Biochemist: The target is a DUF4325 domain-containing protein from unclassified Bdellovibrionales.

Target sequence: MIIRLVEIAGEFCTRRNMPALAEIKKILVEKLEKQEPVEISTAGVKILTPSFIDELIPDLINQYGEEKVTSLISFNPPLEGFLKEQISRGVKNRKPR

Starting antibody Fv, with heavy (HC) and light (LC) chains each numbered sequentially: VH: EVQLEQSGAELMKPGASVKISCKATGYSVTEYDTEWIKQRPGHSLEWIGEIDAQFGLIYYNEKVKGKVTFTADASSNTAYMQLSSLTSEDSAVYYCARDSKAFDYWGQGTTLTVSS VL: DIELTQSPATLSVTPGDSVSLSCRASQSVGENLHWYQQKSHESPRLLIKYASTLASGIPSRFSGSGSGTDFTLSINSVETEDFGVYFCQQFWSSPLTFGGGTKLDIK

Folding the sequences together gives this model.
Amino acid sequence: MIIRLVEIAGEFCTRRNMPALAEIKKILVEKLEKQEPVEISTAGVKILTPSFIDELIPDLINQYGEEKVTSLISFNPPLEGFLKEQISRGVKNRKPR
Amino acid sequence: EVQLEQSGAELMKPGASVKISCKATGYSVTEYDTEWIKQRPGHSLEWIGEIDAQFGLIYYNEKVKGKVTFTADASSNTAYMQLSSLTSEDSAVYYCARDSKAFDYWGQGTTLTVSS
Amino acid sequence: DIELTQSPATLSVTPGDSVSLSCRASQSVGENLHWYQQKSHESPRLLIKYASTLASGIPSRFSGSGSGTDFTLSINSVETEDFGVYFCQQFWSSPLTFGGGTKLDIK
């Protein structure tokens, strides 16, 4: 399955569009539960922010484990730089002290 | 240590403009969005809007359209809110806050008094 | 705009009492609701995020529950440091909005 971010969230993907994030997260949860792969396409997106990624991926990693999430959910093109770092930071920020 | 330090209290006349600063320590203003919140005496908190300083993305509450302008300066690690054409309705305490899924750190507040 | 209605407006209690504060949204916000505490002459402080997740450094006597339109902040065995005003905030839809607040007073 391919999720086209621009069709659901538009050209500017930020934390302020919670309805879009909720729709995407619902699809990802369904696919993770069925152990089915999902590709997230960023084609047509002008800005994809760390805040958008932080609302989407770290919670899934905490719920399903990093290995399951990374084996089933992919981005095209792959996340790089600050977006990839945001996943690690988001997971760390959710752990108890 | 994460900290937000706001500029001091302002006493202004109607029709003037004012610029409130919010200096971040312990993180870069480009890492998290900066939120602005108004609190008038006897009223609840009112969200003014936010700025993503990394991408220059700004969301304003429609109720303040044309009243406020957000900017940020990465070199000084400071966010700014400018209020224009001041009226007595602008008299309030103004807060900046960091958005990390929630408003987890707040500045100390800046009291603005607009007197006729 | 999504309106948040908090009740009661004021709640007077003795330290040691357990209390529940209500927040009701004019339309469903899912779990996209935060709770803040504001003591006199202080900035707001984050207590609960996403309806039920305790923020870092917040005592376990605080808890949150609810989804959709009805939300509750609970304080088990109120301490003297807990007096102040409590606000709920939705972040489902722009503009972000806050409730009118519940003042927790000493009886």

Structural biologist: All structures and binding effects here are computed, and none has been measured.

Biochemist: What happens with HC D99->E in CDR-H3 and LC Y50->W in CDR-L2?

Structural biologist: The pair is predicted to be very harmful. In the starting design, HC D99 forms a salt bridge with target R16, and LC Y50 hydrogen-bonds to target E55. Glutamate keeps the charge, while tryptophan adds bulk and lacks the hydroxyl. The mutant cannot be placed reliably, so its contacts are unknown. The starting design remains the current lead.

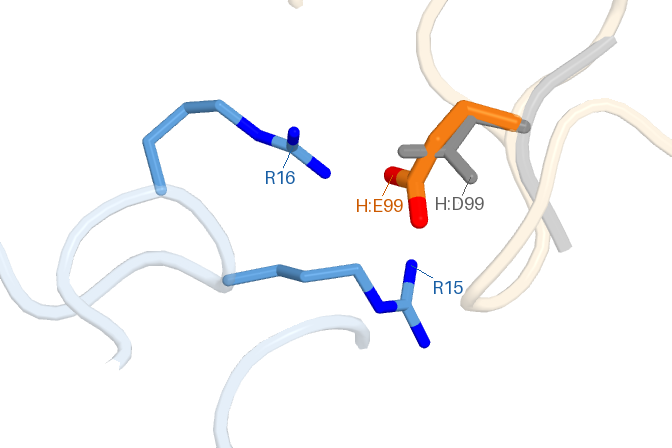
HC D99->E overlaid on the starting pose near target R15 and R16, with old side chains gray, new ones orange and target residues blue. Here and below, any dashes link polar atoms that lie close in one sampled model; the text counts only contacts that most of the models share.

Biochemist: And HC Y32->D in CDR-H1, HC E50->T in CDR-H2 and LC Y50->E?

Structural biologist: That mutant is a far poorer predicted binder, with no dependable pose. HC Y32 only grazes target R89 and N93, but HC E50 lies against target R16 and pairs with its charge, which threonine cannot do. LC Y50->E could also put an acid beside target E55. Either might contribute.

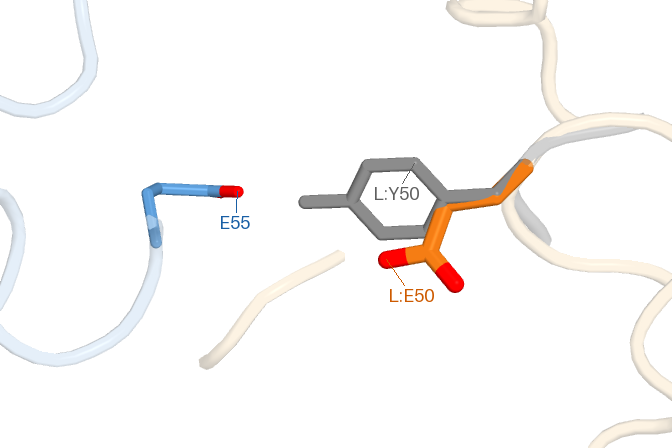
LC Y50->E overlaid on the current lead's pose, with target E55.

Biochemist: What about HC E31->D in CDR-H1 together with HC D99->E?

Structural biologist: This is predicted to improve binding, and it becomes the current lead. The shorter HC D31 loses the salt bridge to target R89. HC E99 keeps the one to target R16, and HC E35 now joins it. A fuller acidic pocket around that arginine may explain the gain. Since HC E99 is tolerated here, LC W50 looks the likelier problem in the first mutant.

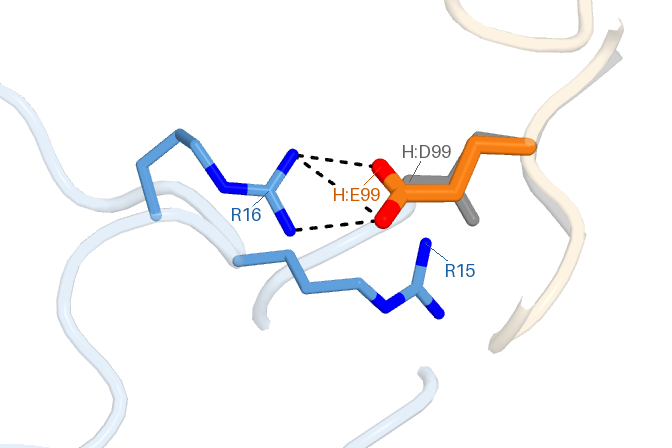
HC D99->E with target R15 and R16.

Biochemist: How do HC E50->I, HC Y59->Q and HC K101->Y fare?

Structural biologist: They are predicted to impair binding severely, leaving no credible pose. In CDR-H2, HC E50 and HC Y59 both rest against target R16, and the tyrosine hydrogen-bonds to target T14. In CDR-H3, HC K101 lies against target R94 despite their like charges. Removing both an acid and a ring from around target R16 is a plausible cause.

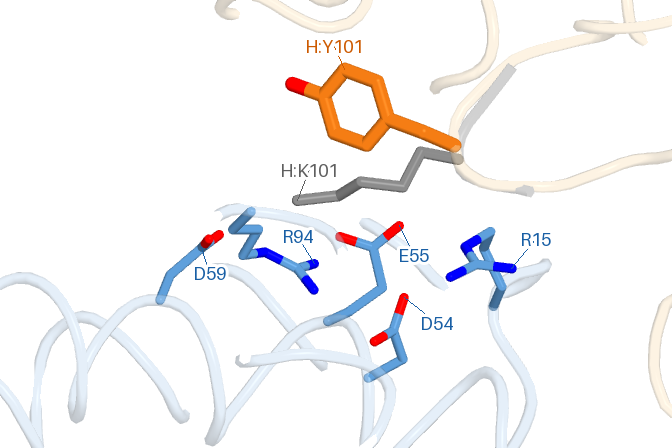
HC K101->Y overlaid on the current lead's pose, with target R15, D54, E55, D59 and R94.

Biochemist: Suppose we take HC E35->H in CDR-H1, with HC F55->L and HC L57->R in CDR-H2?

Structural biologist: The mutant ranks far worse, and its placement is uncertain. HC E35 pairs with target R16, HC F55 covers target I47, T49 and F82, and HC L57 touches target F12. The mutations remove an acid, shrink a ring and bring charge to a greasy patch, and I cannot separate those effects.

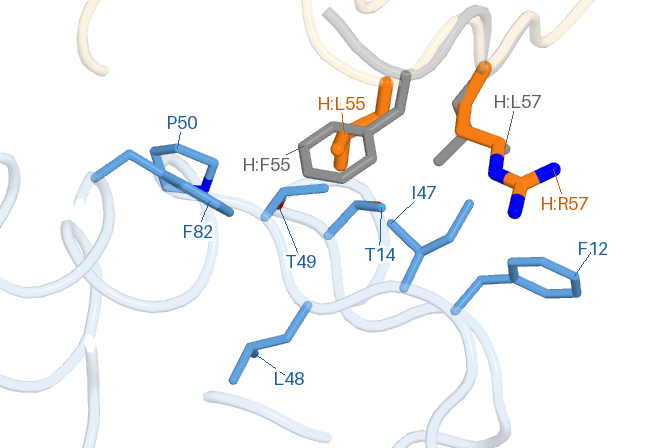
HC F55->L and HC L57->R overlaid on the current lead's pose, with target F12, I47, T49 and F82.

Biochemist: What about HC E50->Y with LC L96->Y in CDR-L3?

Structural biologist: It is predicted to bind much worse, again without a reliable pose. Both original residues flank target R16. Tyrosine can stack on arginine, but these rings may crowd the site, and the HC E50 salt bridge is no longer possible.

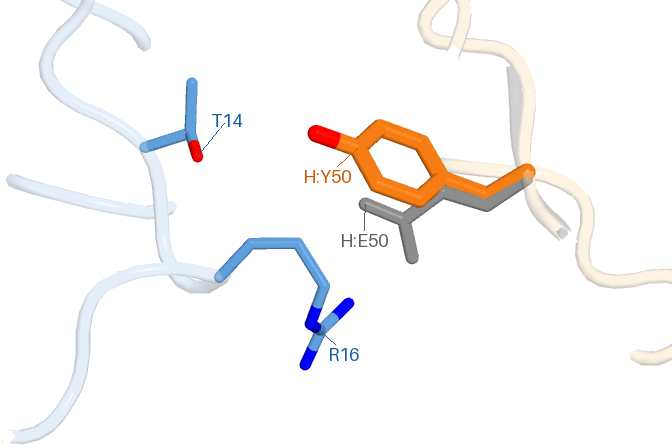
HC E50->Y overlaid on the current lead's pose, with target T14 and R16.

Biochemist: And HC K101->S with LC Y50->F?

Structural biologist: The prediction is a much poorer binder, docked differently. HC 101 leaves target R94 and merely brushes target R16 and M18. LC F50 lacks the hydroxyl that bonded to target E55 and sits against target P19. With the whole pose shifted, neither mutation can be singled out.

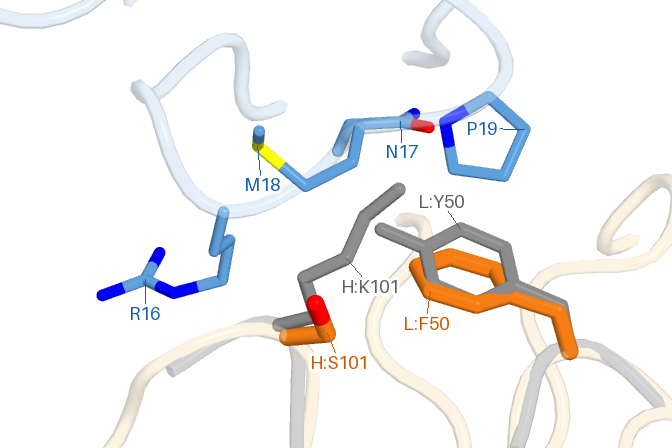
HC K101->S and LC Y50->F with target R16, M18 and P19, the earlier binder overlaid on the mutant's pose.

Biochemist: What do HC Y59->W and LC F91->K, in CDR-L3, do?

Structural biologist: Together they are predicted to be strongly harmful. HC W59 still touches target T14 and R16 but loses the hydrogen bond. LC 91 trades nonpolar contact with target M18 for a positive charge near target R15 and R16, which probably repels them. New contacts from HC D31 to target R89 and HC Y32 to target N93 do not compensate.

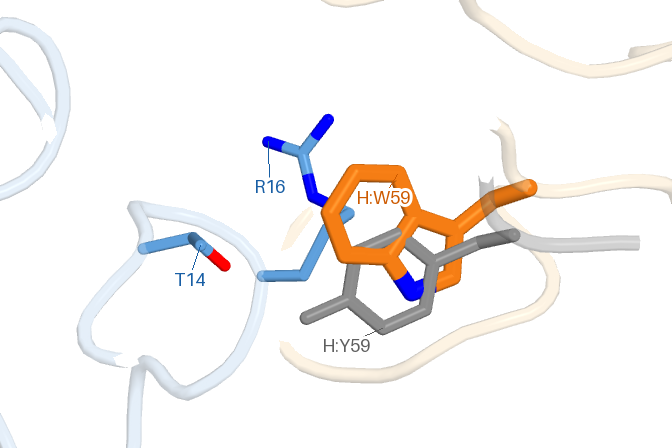
HC Y59->W with target T14 and R16.

Biochemist: How about LC Y50->S with LC S94->I in CDR-L3?

Structural biologist: That is a better predicted binder and takes over as the current lead. LC S50 gives up the hydrogen bond to target E55, so that bond appears dispensable. LC I94 lies against target R16, where serine made no lasting contact, perhaps shielding the arginine's nonpolar stem. HC D31 also pairs with target R89, and HC Y32 bonds to target N93, while HC K101 stops resting on target R94.

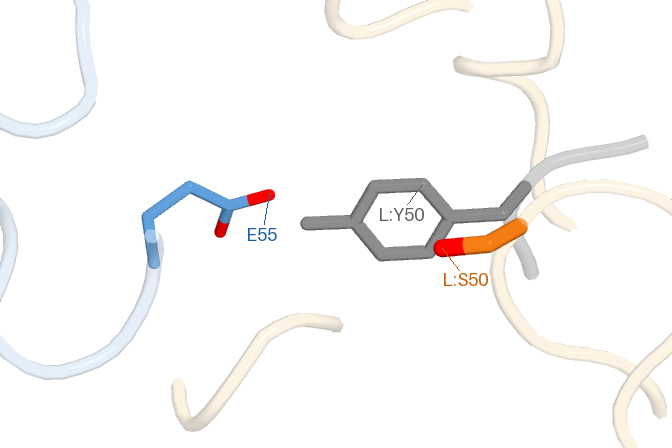
LC Y50->S with target E55.

Biochemist: What happens in CDR-H3 with HC S100->D and HC K101->Q?

Structural biologist: The mutant ranks much worse and adopts another pose. In the current lead, HC S100 skims target R15, D54 and N93. HC K101 forms salt bridges with target E55 and D59, though it is also near positive target K25 and R94. Afterwards, HC D100 grazes target R16 and HC Q101 lies on target M18. Making this loop more negative beside the target's acids may displace it.

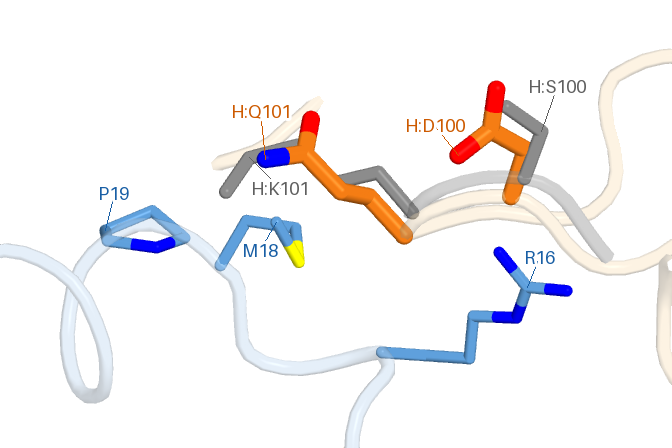
HC S100->D and HC K101->Q with target R16, M18 and P19, the earlier binder overlaid on the mutant's pose.

Biochemist: And LC F91->Q with LC L96->F?

Structural biologist: These are predicted to impair binding greatly. LC 91 loses most of its contact with target M18, as does LC 96 with target R16, so the larger ring seems to fit less well than leucine. HC F55 gains target P50, but the CDR-H1 contacts with target R89 and N93 disappear.

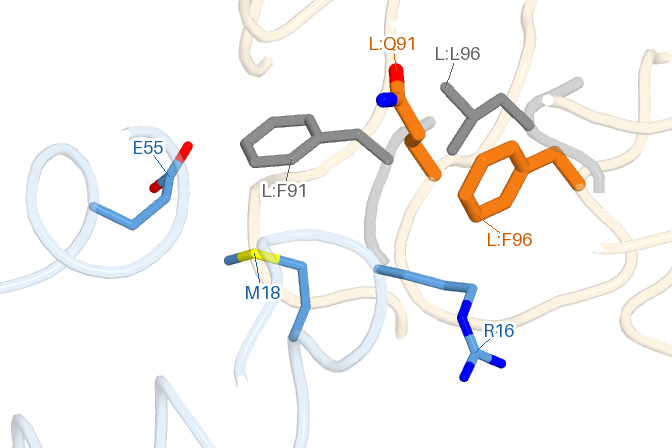
LC F91->Q and LC L96->F with target R16, M18 and E55.

Biochemist: What about HC T30->L in CDR-H1 and HC F55->Y?

Structural biologist: They are predicted to be harmless, with no clear gain, so the current lead stays. HC L30 just reaches target P50, where threonine had no stable contact. HC Y55 keeps target I47 and T49, loses target F82 and hydrogen-bonds to the backbone of target L48. Those changes may offset each other.

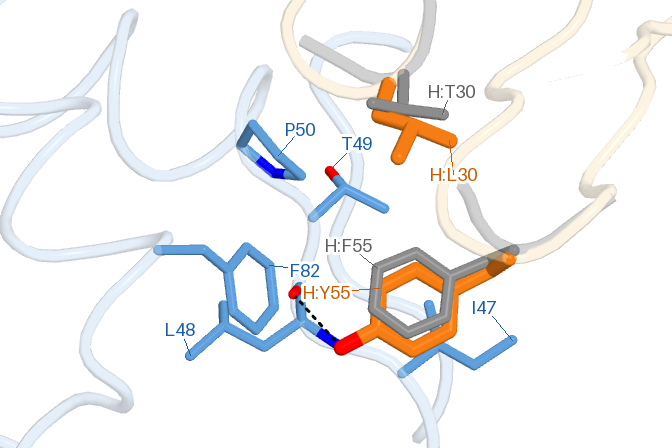
HC F55->Y and HC T30->L with target I47, L48, T49, P50 and F82.

Biochemist: How does HC L57->F with HC Y59->K come out?

Structural biologist: It is predicted to bind far worse, and no pose is convincing. HC L57 sits against target I47, where phenylalanine would need more room. HC Y59 hydrogen-bonds to target T14 and lines target R16, so lysine would replace a useful ring with a potentially repulsive charge.

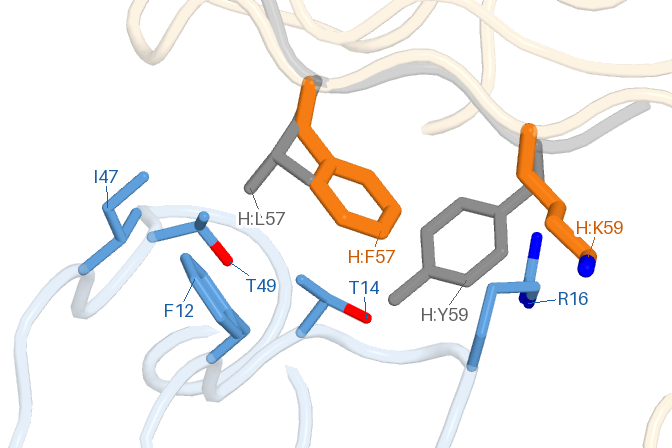
HC L57->F and HC Y59->K overlaid on the current lead's pose, with target T14, R16 and I47.

Biochemist: What about HC Q54->M and HC I58->L in CDR-H2, plus HC K101->Q?

Structural biologist: This combination is predicted to be helpful and becomes the current lead. HC M54 keeps glutamine's contact with target F82 and adds target P50, a good match for a flexible nonpolar chain. HC 58 stays off the interface. HC Q101 gives up the salt bridges but lies against target R94 without repulsion. The credit cannot be divided, though tolerance of glutamine here casts suspicion on HC D100 in the earlier pairing.

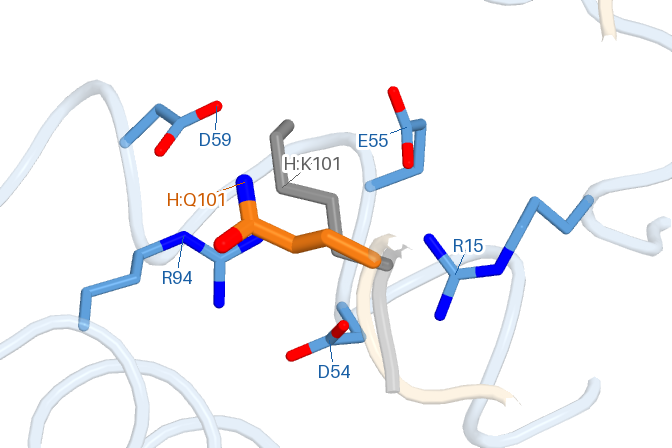
HC K101->Q with target R15, D54, E55, D59 and R94.

Biochemist: And HC D33->L in CDR-H1 with HC D52->L in CDR-H2?

Structural biologist: The mutant ranks far worse. The aspartates only brush target S51 and T49, respectively. HC L33 grazes target R16, HC L52 settles against target T49 and HC F55 gains target P50, but HC D31 and HC Y32 lose target R89. The aspartates' own contacts hardly explain so large a drop, so they may support loop shape or the site's negative charge.

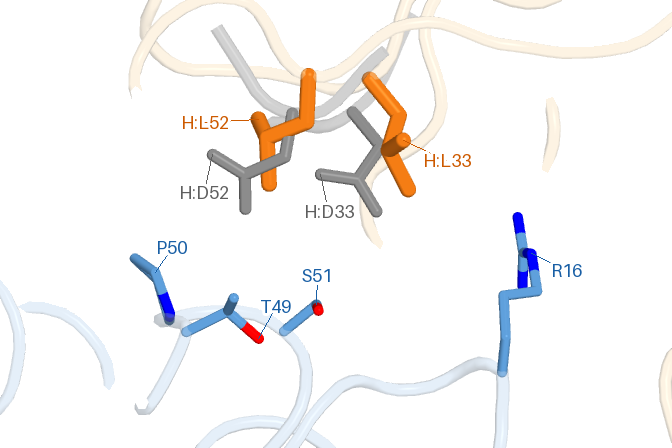
HC D33->L and HC D52->L with target R16, T49, P50 and S51.

Biochemist: What do HC S100->L and HC Y105->F do in CDR-H3?

Structural biologist: They make a poorer predicted binder. HC L100 keeps serine's backbone hydrogen bond to target R15 and adds contact with target N93, while HC 105 has no steady contact either way. HC E35 loses its salt bridge to target R16. The extra bulk may nudge the pocket, but the contacts leave the cause open.

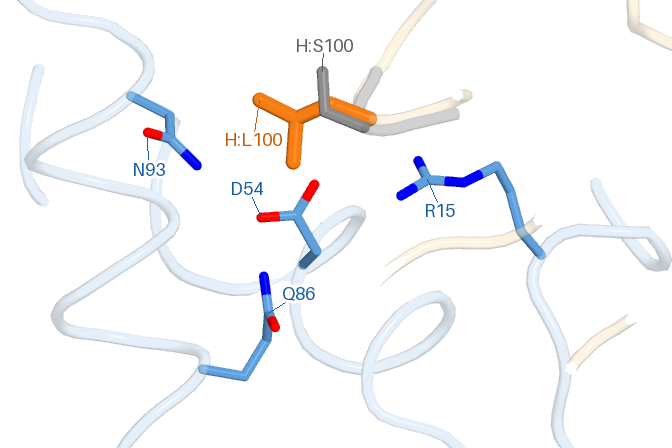
HC S100->L with target R15, D54, Q86 and N93.

Biochemist: How about LC E31->T in CDR-L1 and LC F91->V?

Structural biologist: The mutant ranks about the same and is not carried forward. LC 31 stays clear of the target. LC V91 scarcely reaches target M18, but LC N32 now meets that methionine, perhaps compensating. The HC E35 salt bridge is lost here too, so it seems not to be essential.

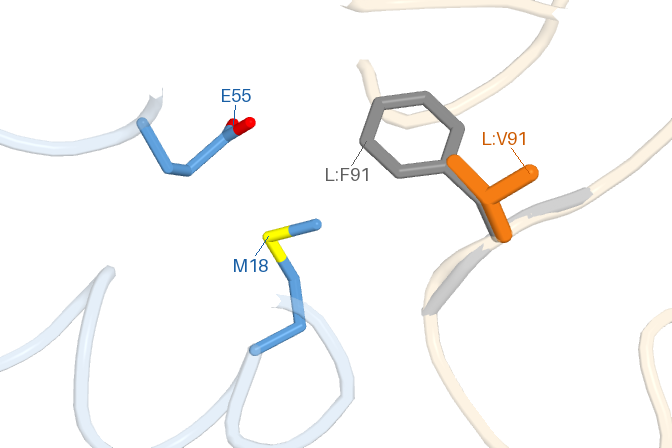
LC F91->V with target M18 and E55.

Biochemist: Which design is best overall?

Structural biologist: The current lead, carrying HC E31->D, Q54->M, I58->L, D99->E and K101->Q, with LC Y50->S and S94->I. It is predicted to bind far better than the starting design, and its interface is modelled with confidence.

Final sequence: VH: EVQLEQSGAELMKPGASVKISCKATGYSVTDYDTEWIKQRPGHSLEWIGEIDAMFGLLYYNEKVKGKVTFTADASSNTAYMQLSSLTSEDSAVYYCARESQAFDYWGQGTTLTVSS VL: DIELTQSPATLSVTPGDSVSLSCRASQSVGENLHWYQQKSHESPRLLIKSASTLASGIPSRFSGSGSGTDFTLSINSVETEDFGVYFCQQFWSIPLTFGGGTKLDIK

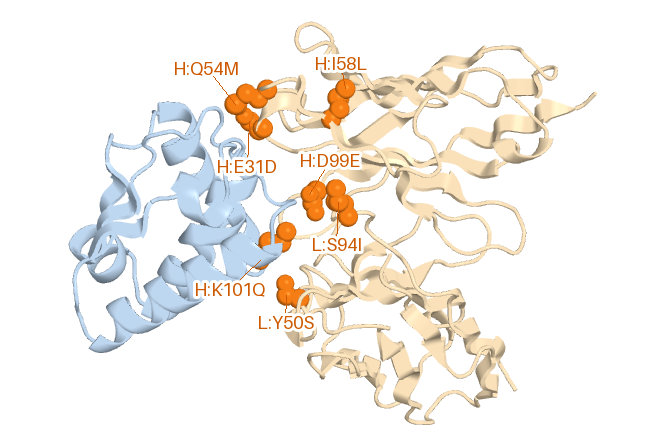
The whole final complex, with the target pale blue, the binder pale orange and side chains that differ from the start as orange spheres.

Biochemist: What does this target want from a binder?

Structural biologist: The predictions favor an acidic pocket for target R16, formed by HC E50, E99 and E35 and lined by HC Y59, LC I94 and LC L96. HC E99 also pairs with target R15, which bonds to the backbone of HC S100.

They favor nonpolar cover on either side. HC M54, F55 and L57 meet target I47, T49, P50 and F82, while LC F91 and W92 meet target M18, P19 and A22. Tyrosine at HC 55 and valine at LC 91 appear tolerated. At the rim, HC D31 and Y32 engage target R89 and N93, and neutral HC Q101 suits target R94. Small serines serve at HC 100 and LC 50.

They disfavor positive charge near target R15 and R16, larger rings crowding that pocket, and replacing HC E50, HC Y59 or the aspartates at HC 33 and 52. Every mutation came in a combination, so these preferences remain inferences.